# Antibody substitutions against a putative quinol monooxygenase

Target, a putative quinol monooxygenase from Streptomyces: MSVYVTTELKTRPEHTEQAVNKLREALPESLDHDGCEAIHLRRDQDDPTHIVSFTQWASRRDYENYLKWRTETGFMDEMDELFTDPQSITYFDTITGTTR

Starting antibody Fv, with heavy (HC) and light (LC) chains each numbered sequentially: VH: QVQLVQSGAEVKKPGASVKVSCKASGYIGLWELDHWVRQAPGQGLEWMGRIIDMFDVIKYAPRLQDRVTMTRDTSTSTVYMELSSLRSEDTAVYYCARYWWGWYITYWGQGTTVTVSS VL: DVVMTQSPLSLPVTLGQPASISCKSSQSFSDSNSIGSLHWFQQRPGQSPRRLIYKEPPNYSGVPDRFSGSGSGTDFTLKISRVEAEDVGVYYCMQRLGGISTFGQGTRLEIK

Predicted starting complex, target first:
């Protein structure tokens, strides 16, 4: 059963577009990582510095392996220059889903 | 509120190794960066390296990478820096420092004096 | 490989007068990641260093408004609009790039 992971980011206002661009450029490689099923990068309509990544993974371990890899490659050091706060990561089980 | 408490002063001979500990107390978040910085007597600050405490991912200063080892013990919230093949120019005060992501809060240890002499 | 050069290395200042410290990096932020971070640290006599300023944010807690940072590319400046007795110490710039931190050699501020 898939695990849903949200990552909330708060950018410095002067670096918001740079942060969004770096995340956008990283998406194809993230999607190719073992266990990654979907990635949706969204911006808070009321706060343009608030960016949330909504992801779906085969398991929590797959996400944590991905996160370790991003840390080892130096990506997190680059992103750290652009944020005001530590990223907030939340793991979800699915209770139910409904679509048209 | 974080406090960083370092191990006590050390006197070593050339060629030996020294291992300095840095214990954090208070709330420990994820993604904190534990840095090591040294200062020789009368000299400026020299960055030695850092460890990212979630996955123990390390970068060393290129000048020191062959002699420095950083490790972490999650169960005791302690970071260690070991410097091998000591020389007299390694005589310094060794600081640990912790930076939050976003650069709002920075904590420094009290420093550990390491003296290398014959 | 990055060298951070501060000037002056010694800065005697009269109380109440302004002070300015220059920091120059040997490597520009001009590559694809043109944003590096430059930081200023203060070390009072007999104390551990402390973080003083991120380049632009005036909102770092506990830093008086008389301290300000500016600059871009390779040239950066720390300014103190009116020096007070508590400002005595050594000031270091630090560039962070690619996960590597590099300090300048320090500027000793003294009251004359």
């Amino acid at each position: 059963m898939s695990v849903y992971v949200t990552t909330e980011l708060k950018t410095r206002p002067e670096h918001t577009e740079q942060a969004v661009n770096k995340l956008r450029e990283a998406l194809p490689e993230s999607l190719d990582h073992d266990g990654c099923e979907a990635i949706h990068l969204r911006r808070d309509q009321d706060d343009p510095t608030h960016i949330v990544s909504f992801t779906q993974w085969a398991s929590r371990r797959d996400y944590e392996n991905y996160l370790k890899w991003r840390t080892e490659t130096g990506f997190m050091d680059e992103m750290d220059e652009l944020f005001t706060d530590p990223q907030s990561i939340t793991y979800f089980d699915t209770i139910t889903g409904t679509t048209r | 509120q974080v406090q960083l408490v370092q191990s006590g002063a050390e006197v070593k001979k050339p060629g030996a190794s020294v291992k300095v500990s840095c214990k954090a107390s208070g709330y420990i978040g994820l993604w904190e960066l534990d840095h090591w910085v040294r200062q020789a007597p009368g000299q400026g600050l020299e960055w030695m390296g850092r460890i990212i405490d979630m996955f123990d991912v390390i970068k060393y200063a290129p000048r020191l990478q062959d002699r420095v080892t950083m490790t972490r013990d999650t169960s005791t919230s302690t970071v260690y820096m070991e410097l091998s093949s000591l020389r007299s120019e390694d005589t310094a005060v060794y600081y640990c420092a912790r930076y939050w992501w976003g650069w709002y809060i920075t904590y420094w240890g009290q420093g550990t004096t390491v003296t290398v002499s014959s | 490989d990055v060298v951070m050069t501060q000037s002056p290395l010694s800065l005697p200042v009269t109380l109440g007068q302004p002070a300015s410290i220059s920091c120059k990096s040997s490597q520009s932020f001009s590559d694809s990641n043109s944003i590096g971070s430059l930081h200023w640290f203060q070390q009072r006599p007999g104390q551990s260093p402390r973080r003083l300023i991120y380049k632009e944010p005036p909102n770092y807690s506990g830093v008086p408004d008389r301290f300000s940072g500016s600059g871009s590319g390779t040239d950066f400046t720390l300014k103190i609009s009116r020096v007070e007795a508590e400002d005595v110490g050594v000031y270091y710039c630090m560039q962070r790039l690619g996960g590597i931190s590099t300090f300048g050699q320090g500027t000793r501020l003294e009251i004359k």

Every structure and binding effect here is a computed prediction, presumably reasonable but never measured.

## Variant 1

Q: If the binder carries HC Ile52Ser/Gly102Glu, does binding get stronger?

A: No, it is predicted to weaken greatly. In the parent, HC Ile52 in CDR-H2 rests against target Thr71, and the backbone of HC Gly102 in CDR-H3 hydrogen-bonds to target Arg12. The variant has no reliable placement. Glutamate might seem to suit arginine, but there may be no room for a side chain, and serine may sacrifice packing.

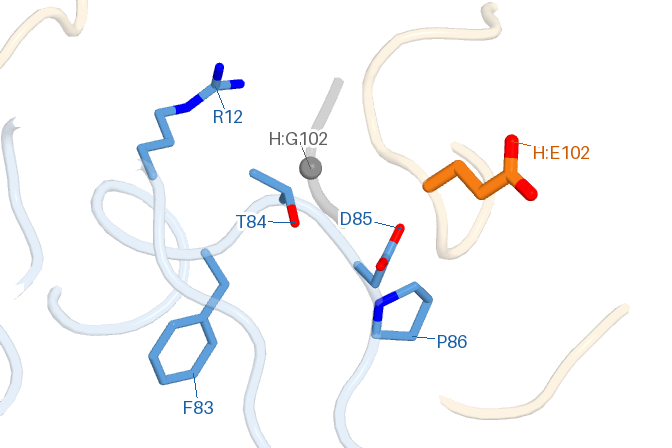
HC Gly102Glu overlaid on the parent's pose, with the old residue gray, the new one orange, and target Arg12 and Phe83 to Pro86 blue. Here and below, any dashes link polar atoms that lie close in one sampled model; the description keeps to bonds found in a majority of the models.

## Variant 2

Q: Is binding better after HC Ile52Met and LC Asp31Asn, or not?

A: Better, by prediction, and this becomes the parent. The longer, flexible HC Met52 trades target Thr71 for hydrophobic Met76, while LC position 31 in CDR-L1 makes no consistent contact either way. Elsewhere, HC Trp31 gains target Pro86, HC Trp101 gains target Met79, and HC Tyr104 hydrogen-bonds to target Glu81. The interface may settle more snugly, though neither substitution is tested alone.

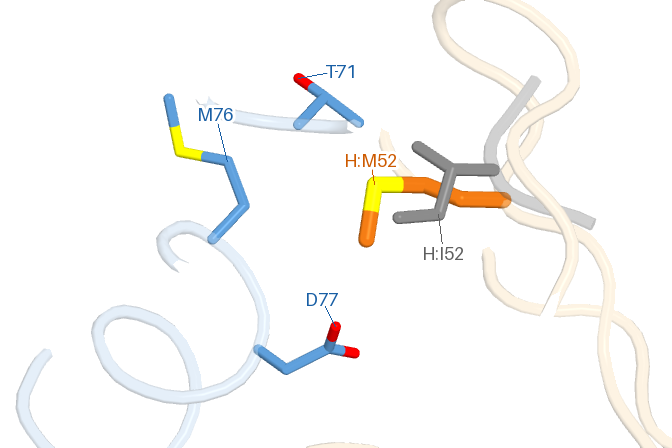
HC Ile52Met with target Thr71, Met76 and Asp77.

## Variant 3

Q: Is HC Val57Tyr/Gly102Asn/Tyr104Gly with LC Gly36Lys worth synthesizing for tighter binding?

A: No, it is expected to bind far worse, and its position on the target is uncertain. Removing the HC Tyr104 side chain eliminates its hydrogen bond to target Glu81. The other substitutions may crowd the interface: HC Val57 already meets target Thr71 and Glu72, HC Gly102 bonds to target Arg12 and Asp80, and LC Gly36 grazes target Glu81.

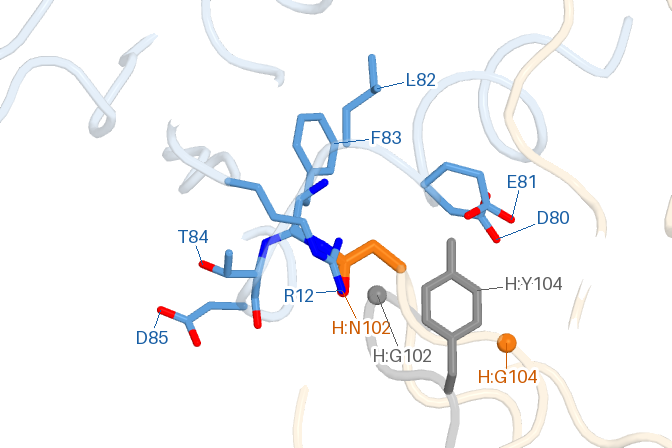
HC Gly102Asn/Tyr104Gly with target Arg12 and Asp80 to Asp85.

## Variant 4

Q: At a best estimate, does HC Arg50Asp/Trp103Arg strengthen, weaken or preserve binding?

A: It weakens binding sharply, by this prediction, and no convincing complex emerges. HC Arg50 in CDR-H2 forms a salt bridge with target Asp77, and HC Trp103 in CDR-H3 brushes target Arg12. The substitutions would put acid near acid and base near base, so repulsion is a plausible cause.

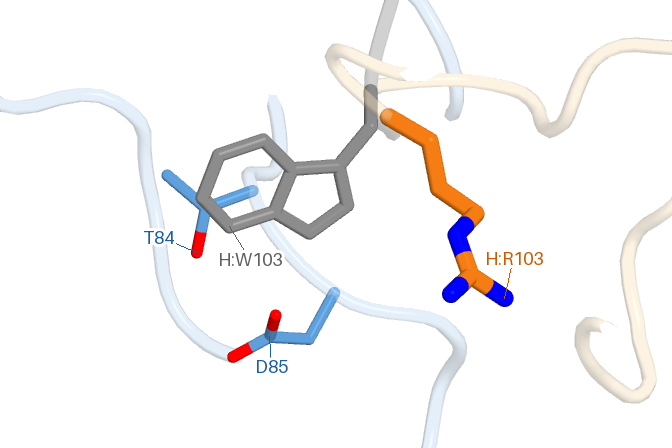
HC Trp103Arg overlaid on the parent's pose, with target Thr84 and Asp85.

## Variant 5

Q: Would HC Lys59Asn/Trp101His/Gly102Asp with LC Gly36Arg make binding stronger?

A: No, modelled binding is much weaker, with no dependable structure. HC Trp101 lies against target Met79, Asp80 and Pro86 and hydrogen-bonds to Asp80. Histidine offers less surface, and HC Asp102 would bring negative charge toward that same acid. HC Lys59 and LC Gly36 have only glancing contacts to lose.

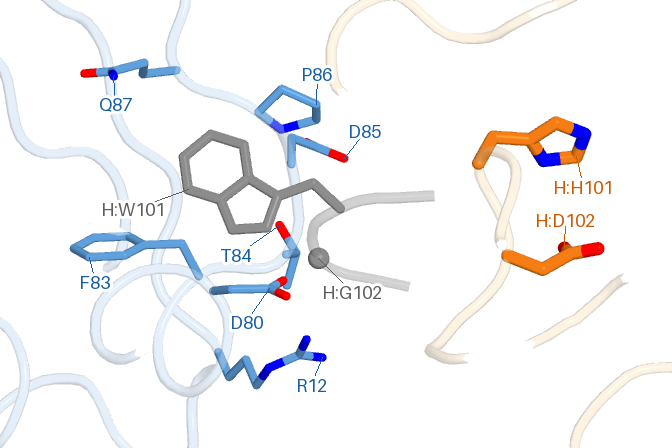
HC Trp101His/Gly102Asp overlaid on the parent's pose, with target Arg12, Asp80 and Pro86.

## Variant 6

Q: Is binding better after HC Phe55Leu/Trp101Phe/Tyr104Arg and LC Ile35Phe, or not?

A: Not better; the prediction is far worse. HC Phe55 in CDR-H2 covers the target's helical Leu67, Lys68 and Thr71, and LC Ile35 in CDR-L1 nestles among target Lys22, Glu78, Glu81 and Leu82. Both patches change along with two CDR-H3 contacts. Without a trustworthy new structure, no single substitution can be blamed.

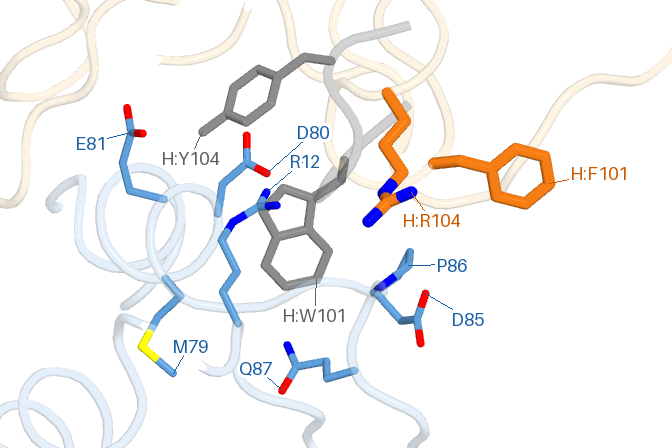
HC Trp101Phe/Tyr104Arg overlaid on the parent's pose, with target Arg12, Asp80, Glu81 and Pro86.

## Variant 7

Q: If the goal is tighter binding, is HC Phe55Leu with LC Gly99Leu worth making?

A: No, it is predicted to bind much worse and finds no settled position. HC Leu55 lacks the flat ring that meets target Leu67, Lys68 and Thr71. LC Gly99 in CDR-L3 skims target Asp77, and leucine there could crowd the acid or strain the loop.

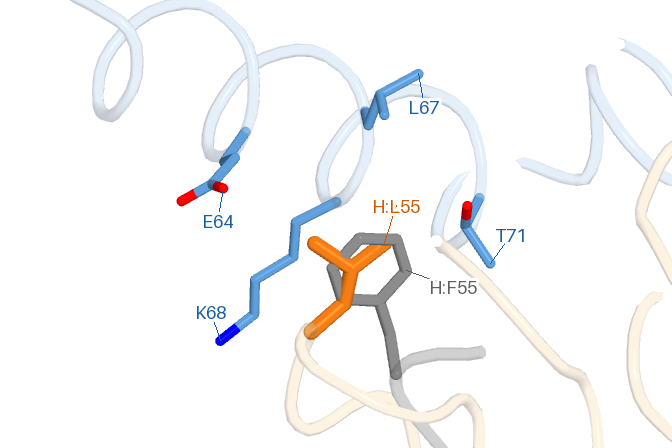
HC Phe55Leu with target Glu64, Leu67, Lys68 and Thr71.

## Variant 8

Q: Does HC Tyr104Phe with LC Ile35Glu strengthen, weaken or preserve binding?

A: It weakens binding greatly, by this computed estimate, leaving the new contacts uncertain. HC Phe104 lacks the hydroxyl that tyrosine offers target Glu81. LC Glu35 would place a negative charge beside target Glu78 and Glu81, probably exchanging packing for repulsion.

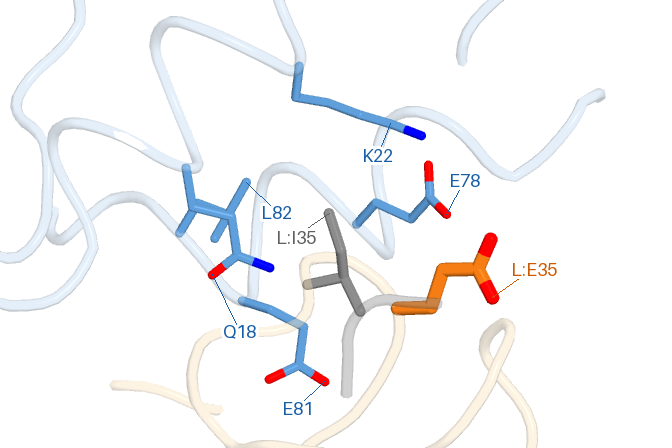
LC Ile35Glu overlaid on the parent's pose, with target Lys22, Glu78, Glu81 and Leu82.

## Variant 9

Q: If the binder carries HC Leu33His and LC Ile35Glu, does it bind more strongly?

A: No, predicted binding falls steeply, and no clear arrangement results. HC Leu33 in CDR-H1 only grazes target Asp80 in the parent. A second loss involving LC Glu35 supports the idea that target Glu78 and Glu81 repel it, although both variants carry another substitution.

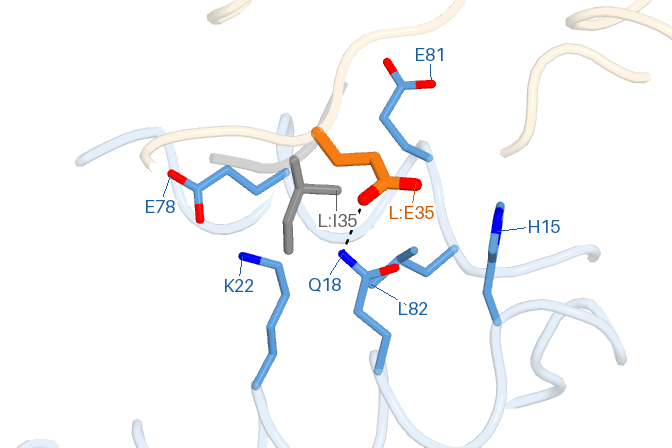
LC Ile35Glu with target His15, Lys22, Glu78 and Glu81.

## Variant 10

Q: Is binding better after HC Trp100Ile/Tyr104Arg, or not?

A: Better, as modelled, and both substitutions carry forward. Where HC Tyr104 bonds to target Glu81, arginine reaches the backbone of target Asp80, Glu81 and Phe83. Its hydrogen-bond donors suit the carbonyls at a helix end, which may outweigh the like charge of nearby target Arg12.

The smaller HC Ile100 largely releases target Pro86, which HC Trp103 picks up. HC Tyr99 gains target Asp80 and the LC Ile35 backbone bonds to target Glu78, while HC Met52 leaves target Met76. HC Arg104 also appears in variant 6, so the accompanying substitutions evidently matter.

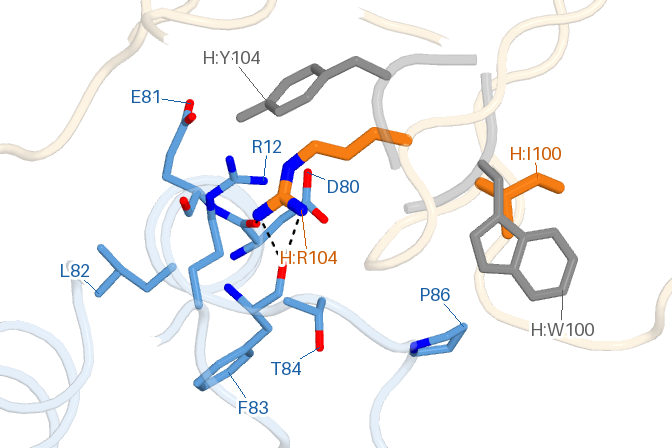
HC Trp100Ile/Tyr104Arg with target Arg12, Asp80, Glu81, Phe83 and Pro86.

## Variant 11

Q: Is HC Lys59Tyr with LC Arg96Asn worth synthesizing for tighter binding?

A: No, expected binding is far worse, and the binder cannot be placed reliably. LC Arg96 in CDR-L3 forms salt bridges with target Asp77, Asp80 and Glu81, which short, neutral asparagine cannot replace. HC Lys59 in CDR-H2 hydrogen-bonds to the backbone of target Glu72, so its replacement may also contribute.

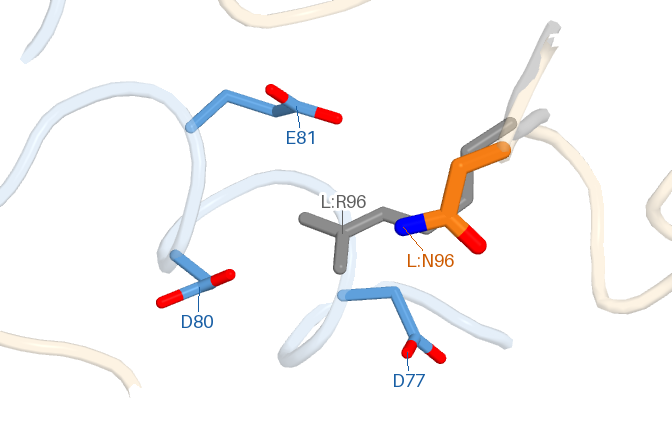
LC Arg96Asn overlaid on the parent's pose, with target Asp77, Asp80 and Glu81.

## Variant 12

Q: Does HC Trp101Phe with LC Ile35Phe/Gly36Asn/Ser37Asp strengthen, weaken or preserve binding?

A: It strengthens binding, by this prediction, and becomes the parent. HC Phe101 keeps tryptophan's contacts with target Met76, Asp77 and Asp80, suggesting that a smaller ring suffices. LC Asp37 exchanges serine's hydrogen bond to target Glu81 for a salt bridge with target Arg12, though Glu81's like charge stays close.

LC Phe35 retains only target Glu78, and LC Asn36 has no consistent partner. Elsewhere, HC Phe55 gains target Glu64 and LC His39 bonds to target Glu81. The new salt bridge may help, but the gain belongs to the set.

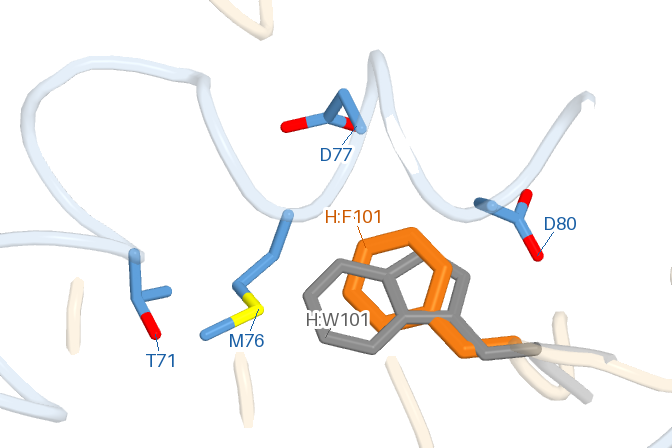
HC Trp101Phe with target Thr71, Met76, Asp77 and Asp80.

## Variant 13

Q: Would binding get stronger with HC Leu33Tyr/Ile58Thr?

A: No, it is predicted to become much weaker. Neither original residue holds a steady contact. Afterward, HC Tyr33 just brushes target Thr71, and HC Thr58 in CDR-H2 still has no partner. The contacts do not explain so large a loss.

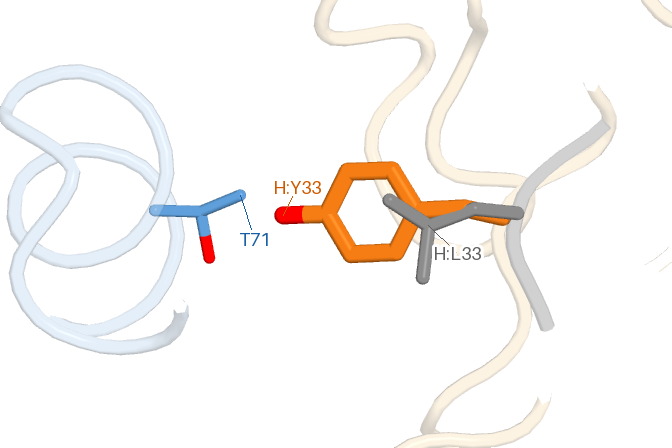
HC Leu33Tyr with target Thr71.

## Variant 14

Q: Is binding better after HC Tyr99Arg and LC Ser34Arg/Glu56Asp/Arg96His, or not?

A: Not better; computed binding is far worse, with no credible complex. Shorter and mostly neutral, LC His96 is unlikely to preserve the bridges to target Asp77, Asp80 and Glu81. HC Tyr99, which rests on and hydrogen-bonds to target Asp80, is also replaced. LC Ser34 merely grazes target Gln18, and LC Asp56 keeps the negative charge that sits near target Glu14.

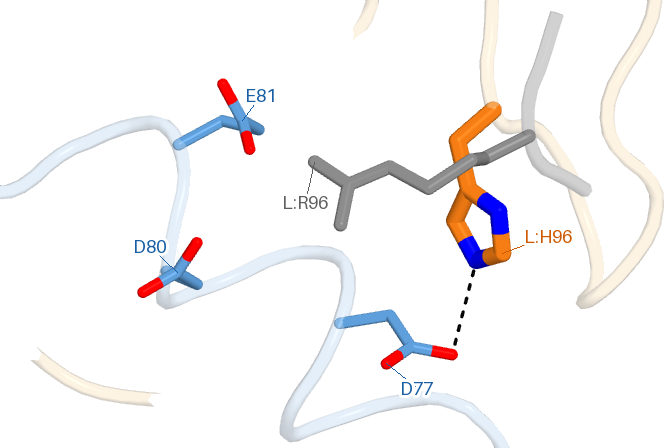
LC Arg96His with target Asp77, Asp80 and Glu81.

## Variant 15

Q: Is HC Asp53Asn/Phe55Asn worth making if the goal is tighter binding?

A: Yes, likely so: predicted binding improves, and this becomes the parent. HC Asn55 gives up the ring's contacts with target Glu64, Leu67 and Lys68 to sit against target Thr71 and hydrogen-bond to it. An amide can make that bond, unlike the leucine of variants 6 and 7. HC position 53 has no steady contact either way, but removing its charge may help near an acidic surface. LC His39 loses its bond to target Glu81.

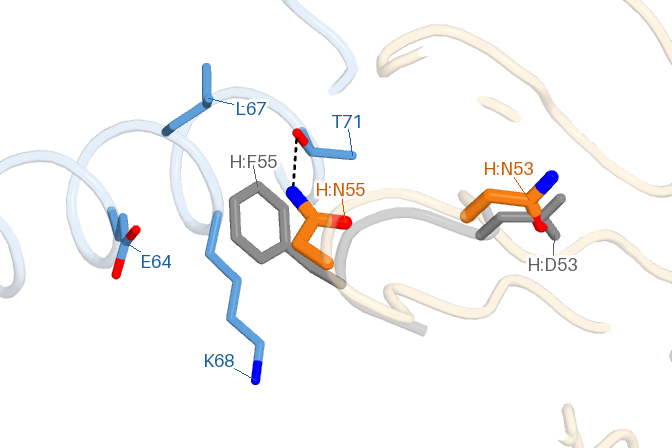
HC Asp53Asn/Phe55Asn with target Glu64, Leu67, Lys68 and Thr71.

## Variant 16

Q: Does HC Phe101Ile/Gly102His/Trp103Ile with LC Arg96Tyr strengthen, weaken or preserve binding?

A: It weakens binding severely, as modelled, and leaves the placement unresolved. The variant removes the HC Phe101 ring from target Met76, Asp77 and Asp80, and the HC Trp103 ring from target Asp85 and Pro86. It also adds bulk where HC Gly102 bonds to target Asp80 and removes the charge of LC Arg96. Any of these could be costly.

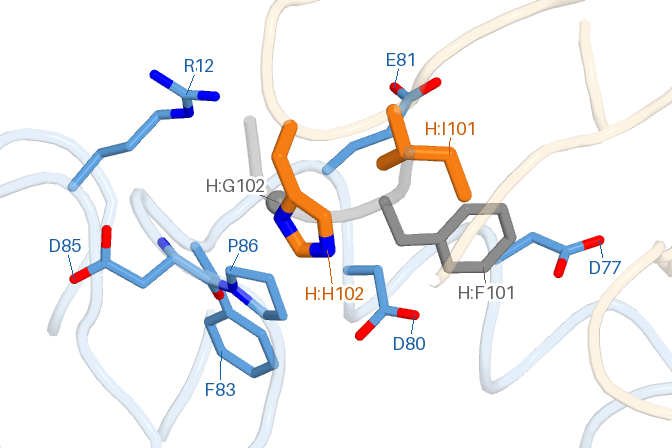
HC Phe101Ile/Gly102His with target Arg12, Asp77, Asp80 and Pro86.

## Variant 17

Q: If the binder carries HC Leu33Tyr/Met52Val, does binding get stronger?

A: No, it is expected to weaken greatly. HC Val52 keeps methionine's contact with target Thr71. Where leucine only skims target Asp77, HC Tyr33 presses against target Asp77 and Asp80 and bonds to the target's Met76 backbone. But the binder shifts: although LC Phe35 gains packing, HC Tyr99 loses target Asp80 and HC Phe101 loses target Met76. Together with variant 13, this suggests that tyrosine is too bulky here.

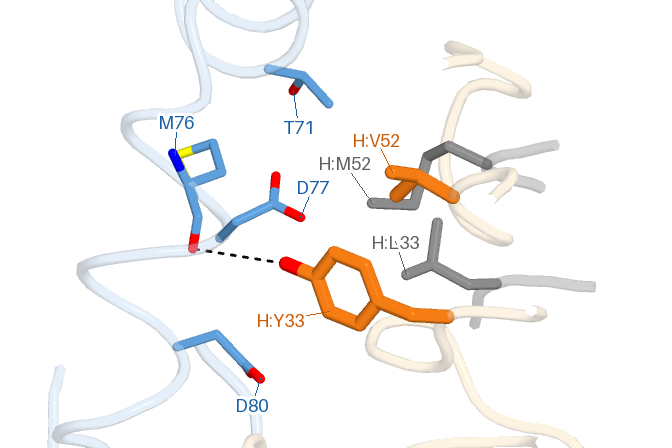
HC Leu33Tyr/Met52Val with target Thr71, Met76, Asp77 and Asp80.

## Variant 18

Q: Is binding better after HC Met54Ile and LC Ile100Thr, or not?

A: Not better; it is predicted to be worse. HC position 54 in CDR-H2 meets target Leu67 with either side chain, and LC position 100 in CDR-L3 has no consistent contact. Branched isoleucine may fit less well than methionine, but the contacts reveal no cause.

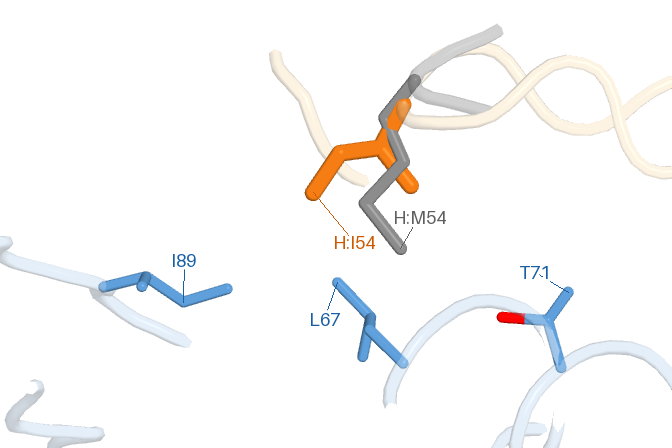
HC Met54Ile with target Leu67, Thr71 and Ile89.

## The resulting design

Variant 15 is the best overall, with a confidently modelled interface and far better predicted binding than the start. It carries HC Ile52Met/Asp53Asn/Phe55Asn/Trp100Ile/Trp101Phe/Tyr104Arg and LC Asp31Asn/Ile35Phe/Gly36Asn/Ser37Asp.

Final sequence: VH: QVQLVQSGAEVKKPGASVKVSCKASGYIGLWELDHWVRQAPGQGLEWMGRIMNMNDVIKYAPRLQDRVTMTRDTSTSTVYMELSSLRSEDTAVYYCARYIFGWRITYWGQGTTVTVSS VL: DVVMTQSPLSLPVTLGQPASISCKSSQSFSNSNSFNDLHWFQQRPGQSPRRLIYKEPPNYSGVPDRFSGSGSGTDFTLKISRVEAEDVGVYYCMQRLGGISTFGQGTRLEIK

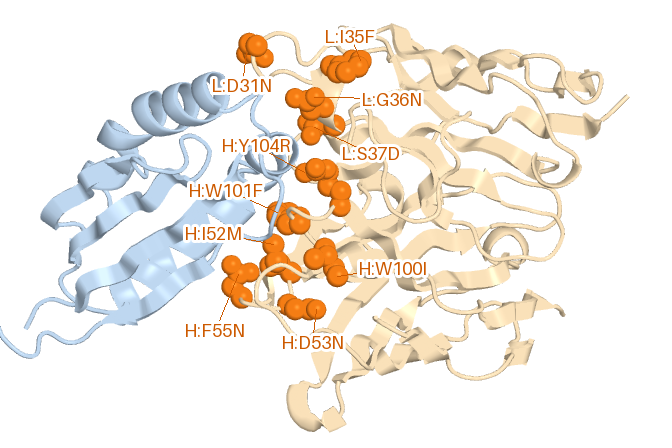
The final complex, with the target pale blue, the binder pale orange and side chains that differ from the start as orange spheres.

## What does this target want from a binder?

The predictions favor positive charge against the target's acidic helix: LC Arg96 bridges target Asp77, Asp80 and Glu81, and HC Arg50 also pairs with target Asp77. In CDR-H3, they favor aromatic HC Tyr99, Phe101 and Trp103 along the target stretch from Met76 to Pro86, glycine at HC 102 for a close backbone approach, and HC Arg104 bonding to the target's backbone.

Around target Leu67, Thr71 and Met76, the favored design uses hydrophobic HC Trp31, Met52, Met54 and Val57, with hydrogen bonds from HC Asn55 to target Thr71 and from HC Lys59 to target Glu72. LC Asp37 is tolerated, though its bridge to target Arg12 is absent from the final model.

The predictions disfavor replacing HC Arg50 or LC Arg96, adding a side chain at HC 102, or placing glutamate at LC 35, leucine at HC 55 or a ring at HC 33. Because every variant combines substitutions, these preferences are inferences, and they depend on context: HC Phe101 and Arg104 appear both in a large predicted loss and in the best design.